Target, a thioredoxin-dependent peroxiredoxin: MPLIEPGRKAPAFTLKDQHGTPHRLSDYAGRDVVLFFYPKDSTPGCTTEACGFEAARARFARHKAVVLGISILDEASKAKFADKHGLTFPLLADADHAVAEKYGVWQEKSLYGRKFMGIARTTYLIGGDGTVRQRWDTVKVKTHAEDVLGTLG

Starting minibinder, 84 residues: FDEVVEELEREDEVIVRVRSIEEAFEVIEAAERRMGLIMINGEEMDDGTAEVMLLNGENIVYIVFRELEDGTVRMRLRRERRHQ

The site spanned the target's loop from P39 to T43, its I72 and L73, and the stretch from W106 to R121. The binder met it with its second helix and several strands. All structures and binding outcomes here came from computation, with nothing measured. Mutated residues are the binder's, and their contact partners are the target's.

The first step made I40->W, E51->Y and R82->Y. I40 had rested on target W106, E51 had hydrogen-bonded to target K40 and T43, and R82 had grazed L73. The set was expected to hurt badly, and no reliable complex emerged. The bulky rings may have crowded the interface.

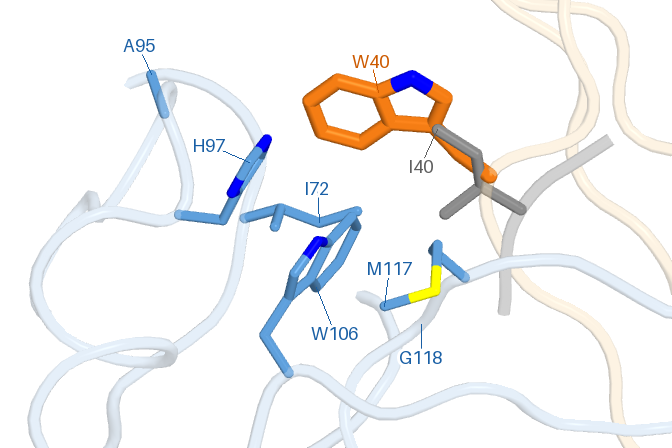
I40->W near target I72, W106 and M117, with the old side chain gray, the new one orange and target residues blue. Only one of the repeated predictions is pictured each time, with dashes for its possible hydrogen bonds; the description keeps to bonds found in a majority of the models.

N41->R and E43->M came next. N41 had lain against target P39 and K40, with hydrogen bonds reaching the backbone at M117 and I119, while E43 had formed a salt bridge with R121. Predicted binding was hurt severely, leaving no trustworthy pose. Adding a positive charge and removing a negative one probably suited this basic patch poorly.

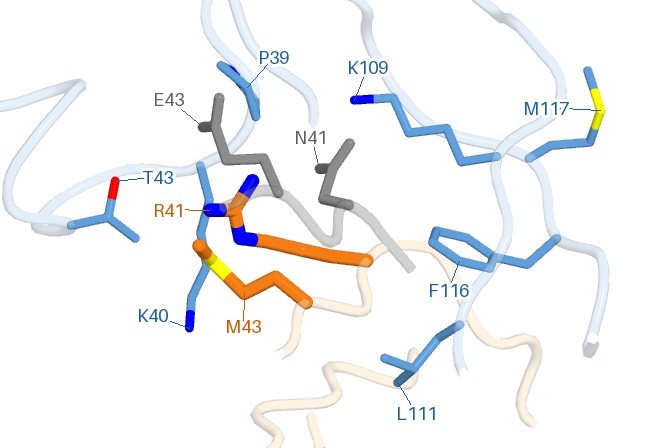
N41->R and E43->M near target P39, K40 and F116.

Another step combined A50->R, F65->L and R78->K. A50 had brushed target L111 and Y112, F65 had packed on Y112, and R78 had sat near the like-charged K80. These were expected to hurt. R50 reached L111, but L65 lost steady contact, K78 faced target K84, and binder E44 lost its hydrogen bond to Y112. A looser hold on that tyrosine was a plausible cause.

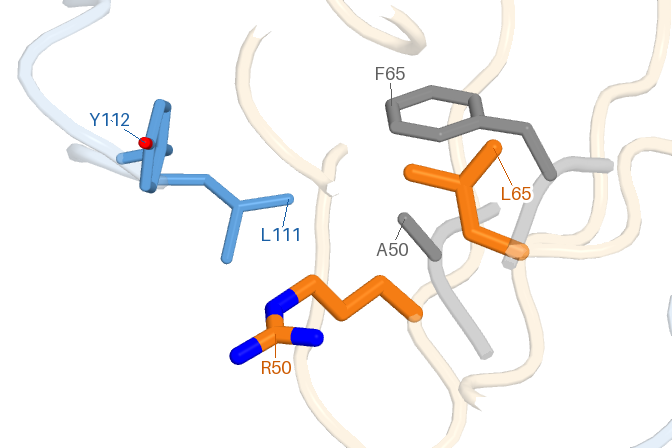
A50->R and F65->L beside target L111 and Y112.

E29->D and E43->F changed the salt-bridge partners of target R114 and R121, while R78->Q removed the charge near K80. The prediction was that they would hurt. D29 kept its bridge, F43 leaned on target T43, and Q78 had no steady partner. Losing the R121 pairing may have outweighed any relief from repulsion.

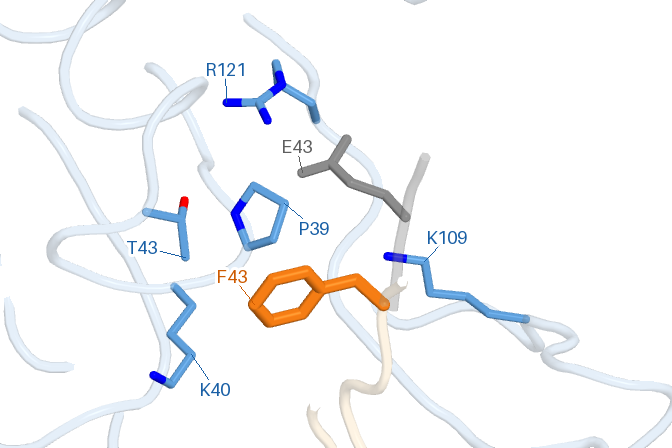
E43->F among target K40, T43 and R121.

The following step tried E29->V, F65->D and R82->H, at residues that had paired with target R114, packed on Y112 and skimmed L73. This too was expected to hurt. V29 hardly reached R114, H82 made no lasting contact, and D65 hydrogen-bonded to Y112. That bond apparently did not make up for the lost ring and salt bridge.

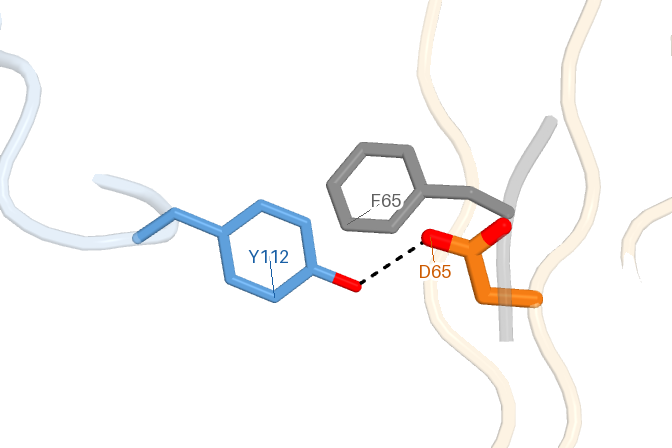
F65->D beside target Y112.

E32->D, M39->Y and Y62->R went in together. E32 had bridged to target R114, M39 had lain across R114 and F116, and Y62 had lightly touched D41, L73 and S77. They were expected to hurt greatly. No dependable pose remained to explain why, though a rigid ring may have fitted worse than flexible methionine.

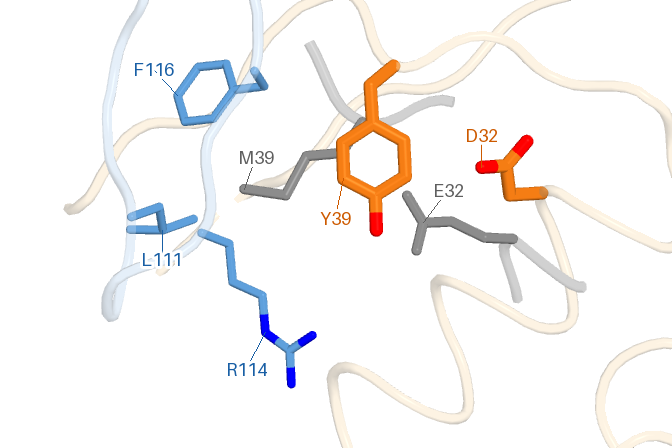
M39->Y and E32->D near target L111, R114 and F116.

G42->R and E43->R replaced a glycine whose backbone bonded to target K109 and the glutamate paired with R121. The pair was predicted to hurt heavily, and the binder found no convincing placement. The arginines were probably repelled by these basic neighbours.

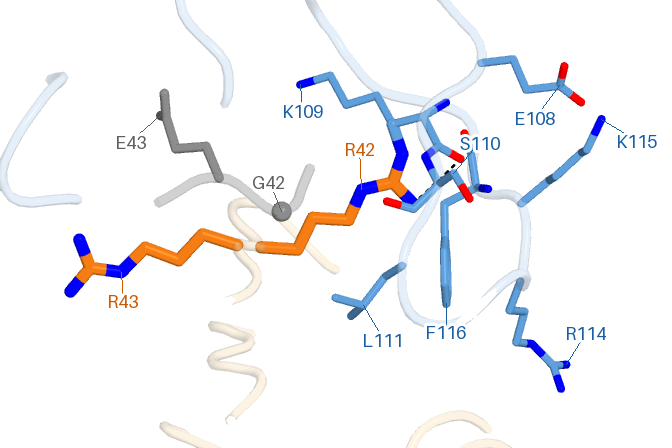
G42->R and E43->R near target K109, L111 and R114.

E43->T and F65->V put short, branched side chains in place of the partners of target R121 and Y112. Expected binding was again badly hurt, with no credible complex. Both replacements were probably too short to keep those contacts, and threonine lacked the charge.

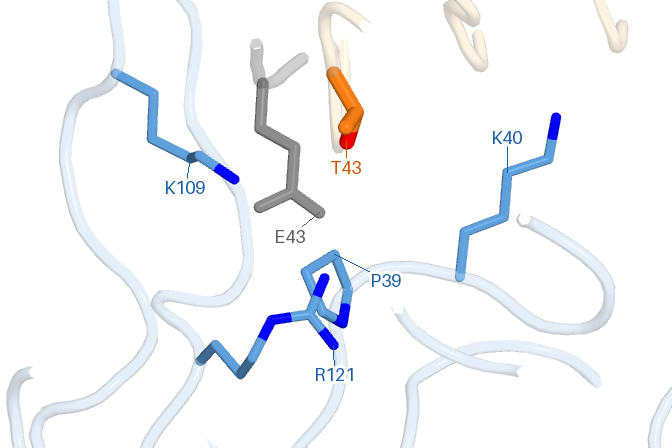
E43->T near target K40, K109 and R121.

I40->L and E43->Q were conservative changes to the residues contacting target W106 and R121. They were nevertheless expected to hurt a great deal, and the pose became uncertain. Glutamine kept glutamate's length, which suggested that charge mattered, although the leucine could have contributed.

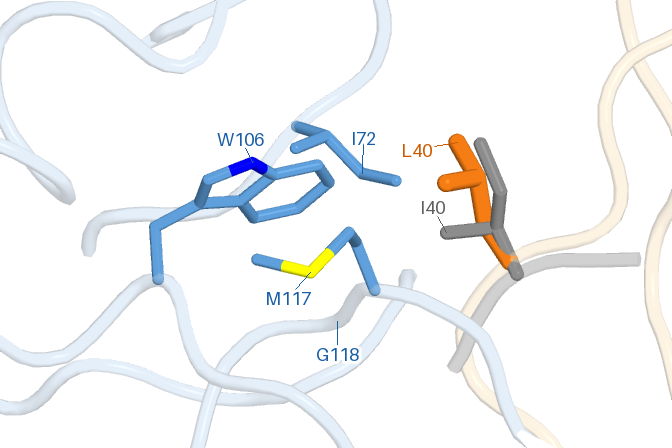
I40->L near target I72, W106 and M117.

Then came F25->M and G57->D. F25 had packed against target Y112 and R114, whereas G57, in a loop, had no steady partner. This pair was expected to help, and both mutations entered the working design. M25 kept the same partners, D57 stayed clear of the target, and binder M39 gained L111, although E29 lost its bridge to R114. Methionine may have let the helix settle more comfortably, but the contacts did not clearly explain the gain.

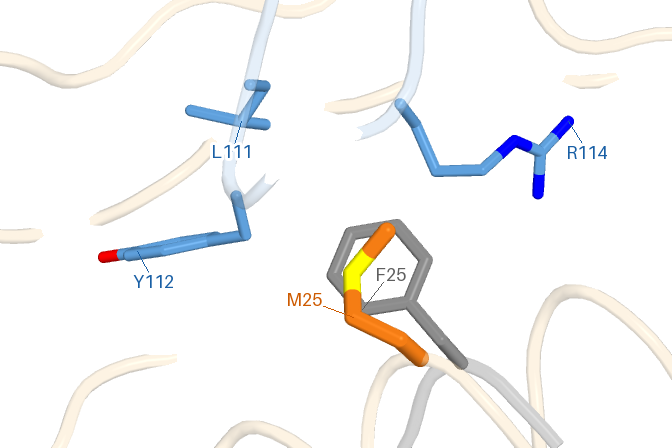
F25->M against target L111, Y112 and R114.

On that background, a step made I40->R, N41->G and A50->S. I40 now only grazed target I72, W106, F116 and M117, N41 retained its hydrogen-bond network, and A50 brushed L111 and Y112. The combination was expected to help greatly, and all three were carried forward. R40 packed on I72 and W106, G41 just touched target K40 and F116, and S50 hydrogen-bonded to Y112. Binder E43 added a salt bridge to target K40, and Y62 settled on D41 and S42. Glycine may have made room for the strand to reseat while arginine's long chain reached the tryptophan, but no mutation could be credited alone.

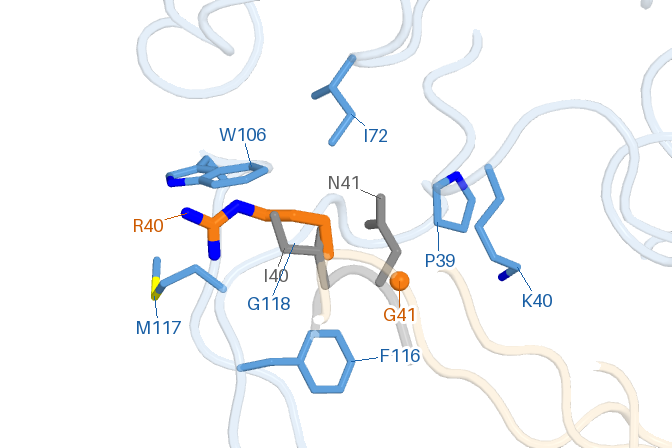
N41->G and I40->R among target K40, I72, W106 and F116.

G42->M and I60->M followed. G42 had sat lightly against target K40, K109, L111 and F116, and I60 had packed on L73. The change was predicted to hurt sharply, and no reliable pose survived. As with arginine earlier, position 42 may have lacked room for a long side chain.

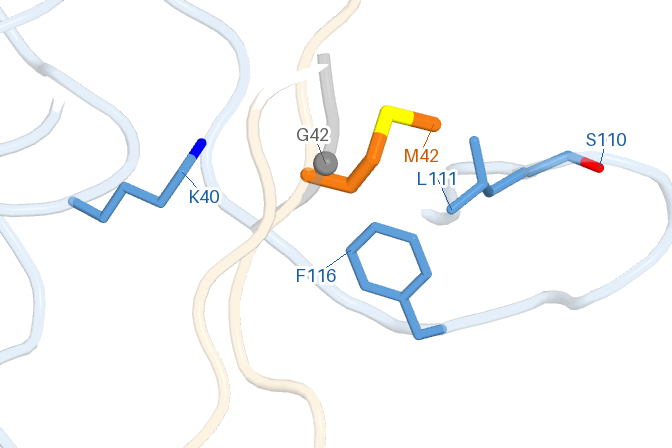
G42->M near target K40, L111 and F116.

E32->Q and M39->E altered the salt bridge to target R114 and the packing across R114 and F116. Together they were expected to hurt considerably. Q32 lost contact, E39 took over the bridge while still touching F116, and binder S50 lost its bond to Y112. Moving the acid onto the strand probably placed a charge where a nonpolar chain fitted better.

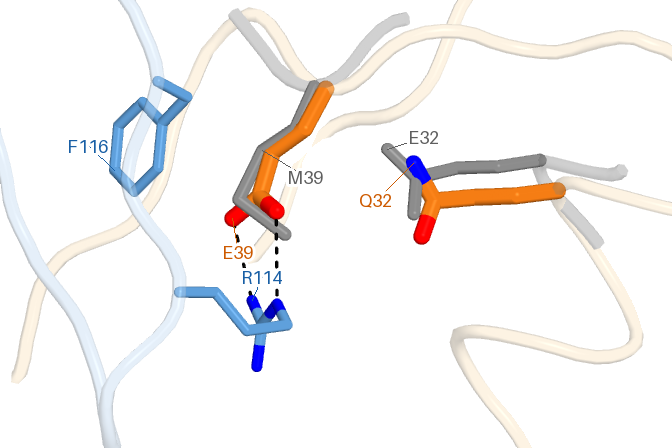
M39->E and E32->Q beside target R114 and F116.

M25->W, S50->L and V52->Y enlarged residues that had, respectively, packed on target Y112 and R114, hydrogen-bonded to Y112, and grazed K40 and L111. The predicted effect was to hurt binding badly. W25 kept its partners, L50 lay on L111 and Y112, and Y52 met L111, but binder I21 and F65 both came off Y112. The added bulk seemed to displace existing packing.

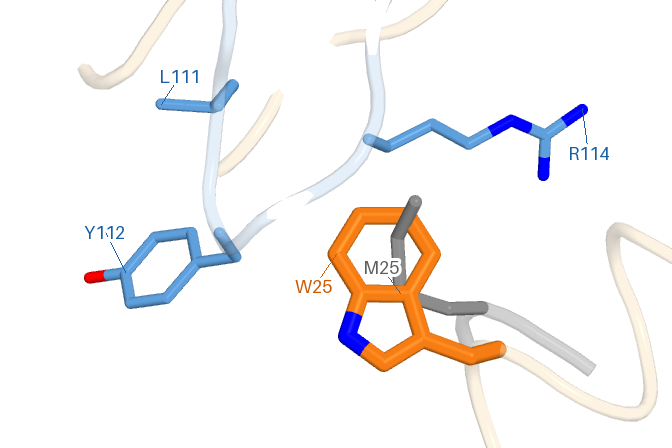
M25->W beside target L111, Y112 and R114.

M39->Y returned, this time with Q84->R. M39 had covered target R114 and F116, and Q84 had made no steady contact. These were expected to hurt a lot. Y39 kept both partners and R84 skimmed K80, but binder R40 left I72 and W106, and E43 lost its bridge to target K40. The ring may have levered the strand out of position.

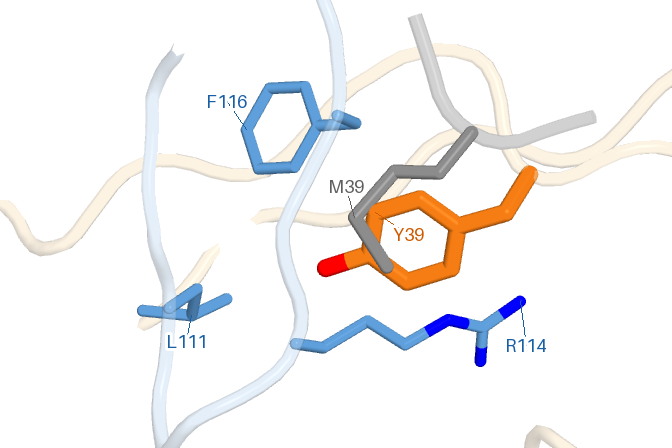
M39->Y against target L111, R114 and F116.

A further step made E32->Q, M45->V and R78->M. E32 had paired with target R114, M45 had packed on V141, and R78 now hydrogen-bonded to the backbone of S42. The three were expected to hurt. Q32 and M78 had no stable partners, and V45 only grazed target G45. Binder E22 and E29 picked up R114, apparently without repaying the losses.

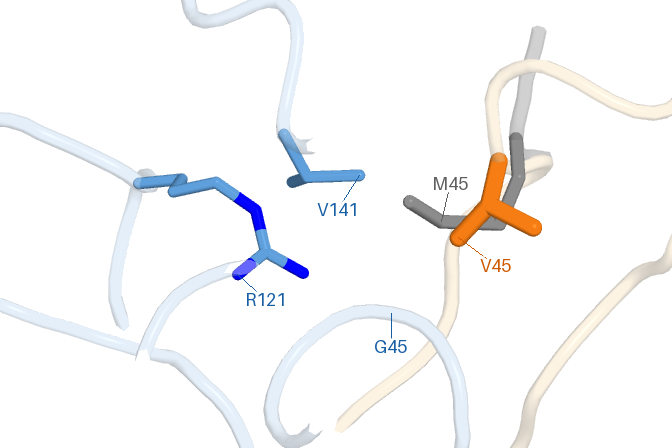
M45->V near target G45, R121 and V141.

E32->D, R40->Y and G41->A changed the acid at target R114, the arginine on I72 and W106, and the glycine skimming K40 and F116. Modelling suggested they would hurt. D32 and Y40 kept their partners, and A41 pressed on target P39 and K40, but binder Y62, V64 and R78 lost contacts with D41, P44 and S42. Even a methyl at 41 may have shifted the sheet, though the tyrosine could equally have done so.

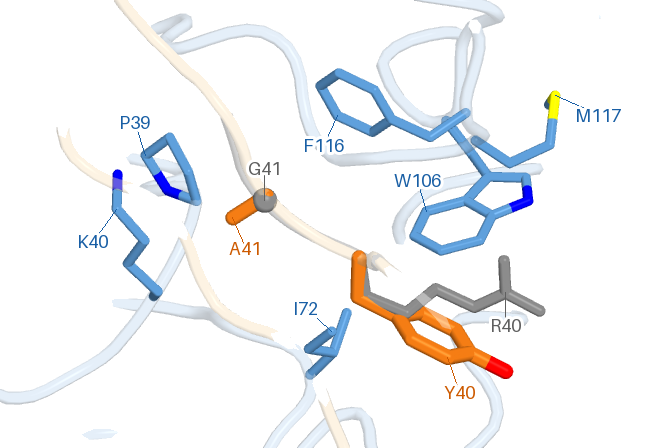
R40->Y and G41->A near target P39, K40, I72 and W106.

E44->Q and V52->T modified a hydrogen-bond partner of target Y112 and a valine lightly touching K40 and L111. The pair was expected to hurt substantially. Q44 still bonded to Y112 and also packed on it, and T52 kept its light contacts, while binder Y62 lost D41 and R78 lost S42. These modest shifts left the size of the drop unexplained.

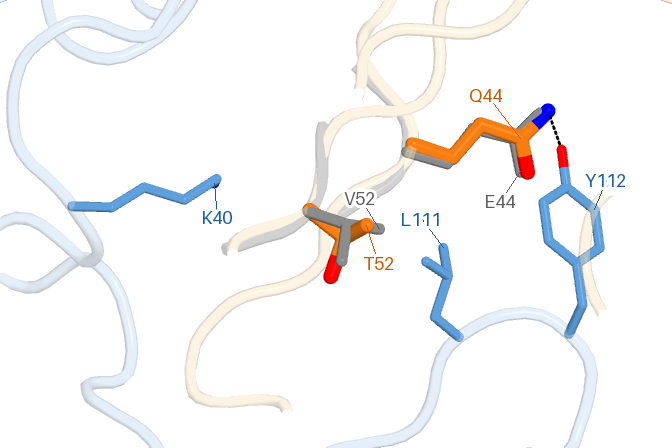
E44->Q and V52->T near target K40, L111 and Y112.

The best design carried F25->M, I40->R, N41->G, A50->S and G57->D, and was expected to bind far better than the start: FDEVVEELEREDEVIVRVRSIEEAMEVIEAAERRMGLIMRGGEEMDDGTSEVMLLNDENIVYIVFRELEDGTVRMRLRRERRHQ

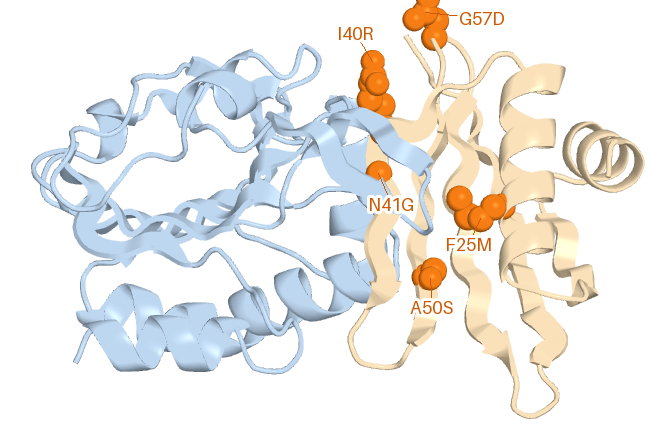
The final complex, with the target pale blue, the binder pale orange and side chains that differ from the start as orange spheres.

Since mutations always came in groups, preferences at single positions remained inferences. The predictions favored surrounding target Y112 with nonpolar I21, M25 and F65, plus hydrogen bonds from E44 and a small S50. They also favored acids facing the target's basic residues: E32 at R114, E43 at K40 and R121, and E51 at K40. Every step that replaced E43 was expected to hurt.

Along the binder's second strand, the preferred pattern was flexible M39 on target R114 and F116, long R40 on I72 and W106, glycines at 41 and 42, and M45 on V141. Nonpolar M53 and I60 covered target L73, while Y62, V64 and R78 held the stretch from D41 to P44. The predictions argued against a ring or an acid at 39, long side chains at 41 or 42, extra bulk at 50 and 52, and giving up the ring at 65 or the charges at 43 and 44.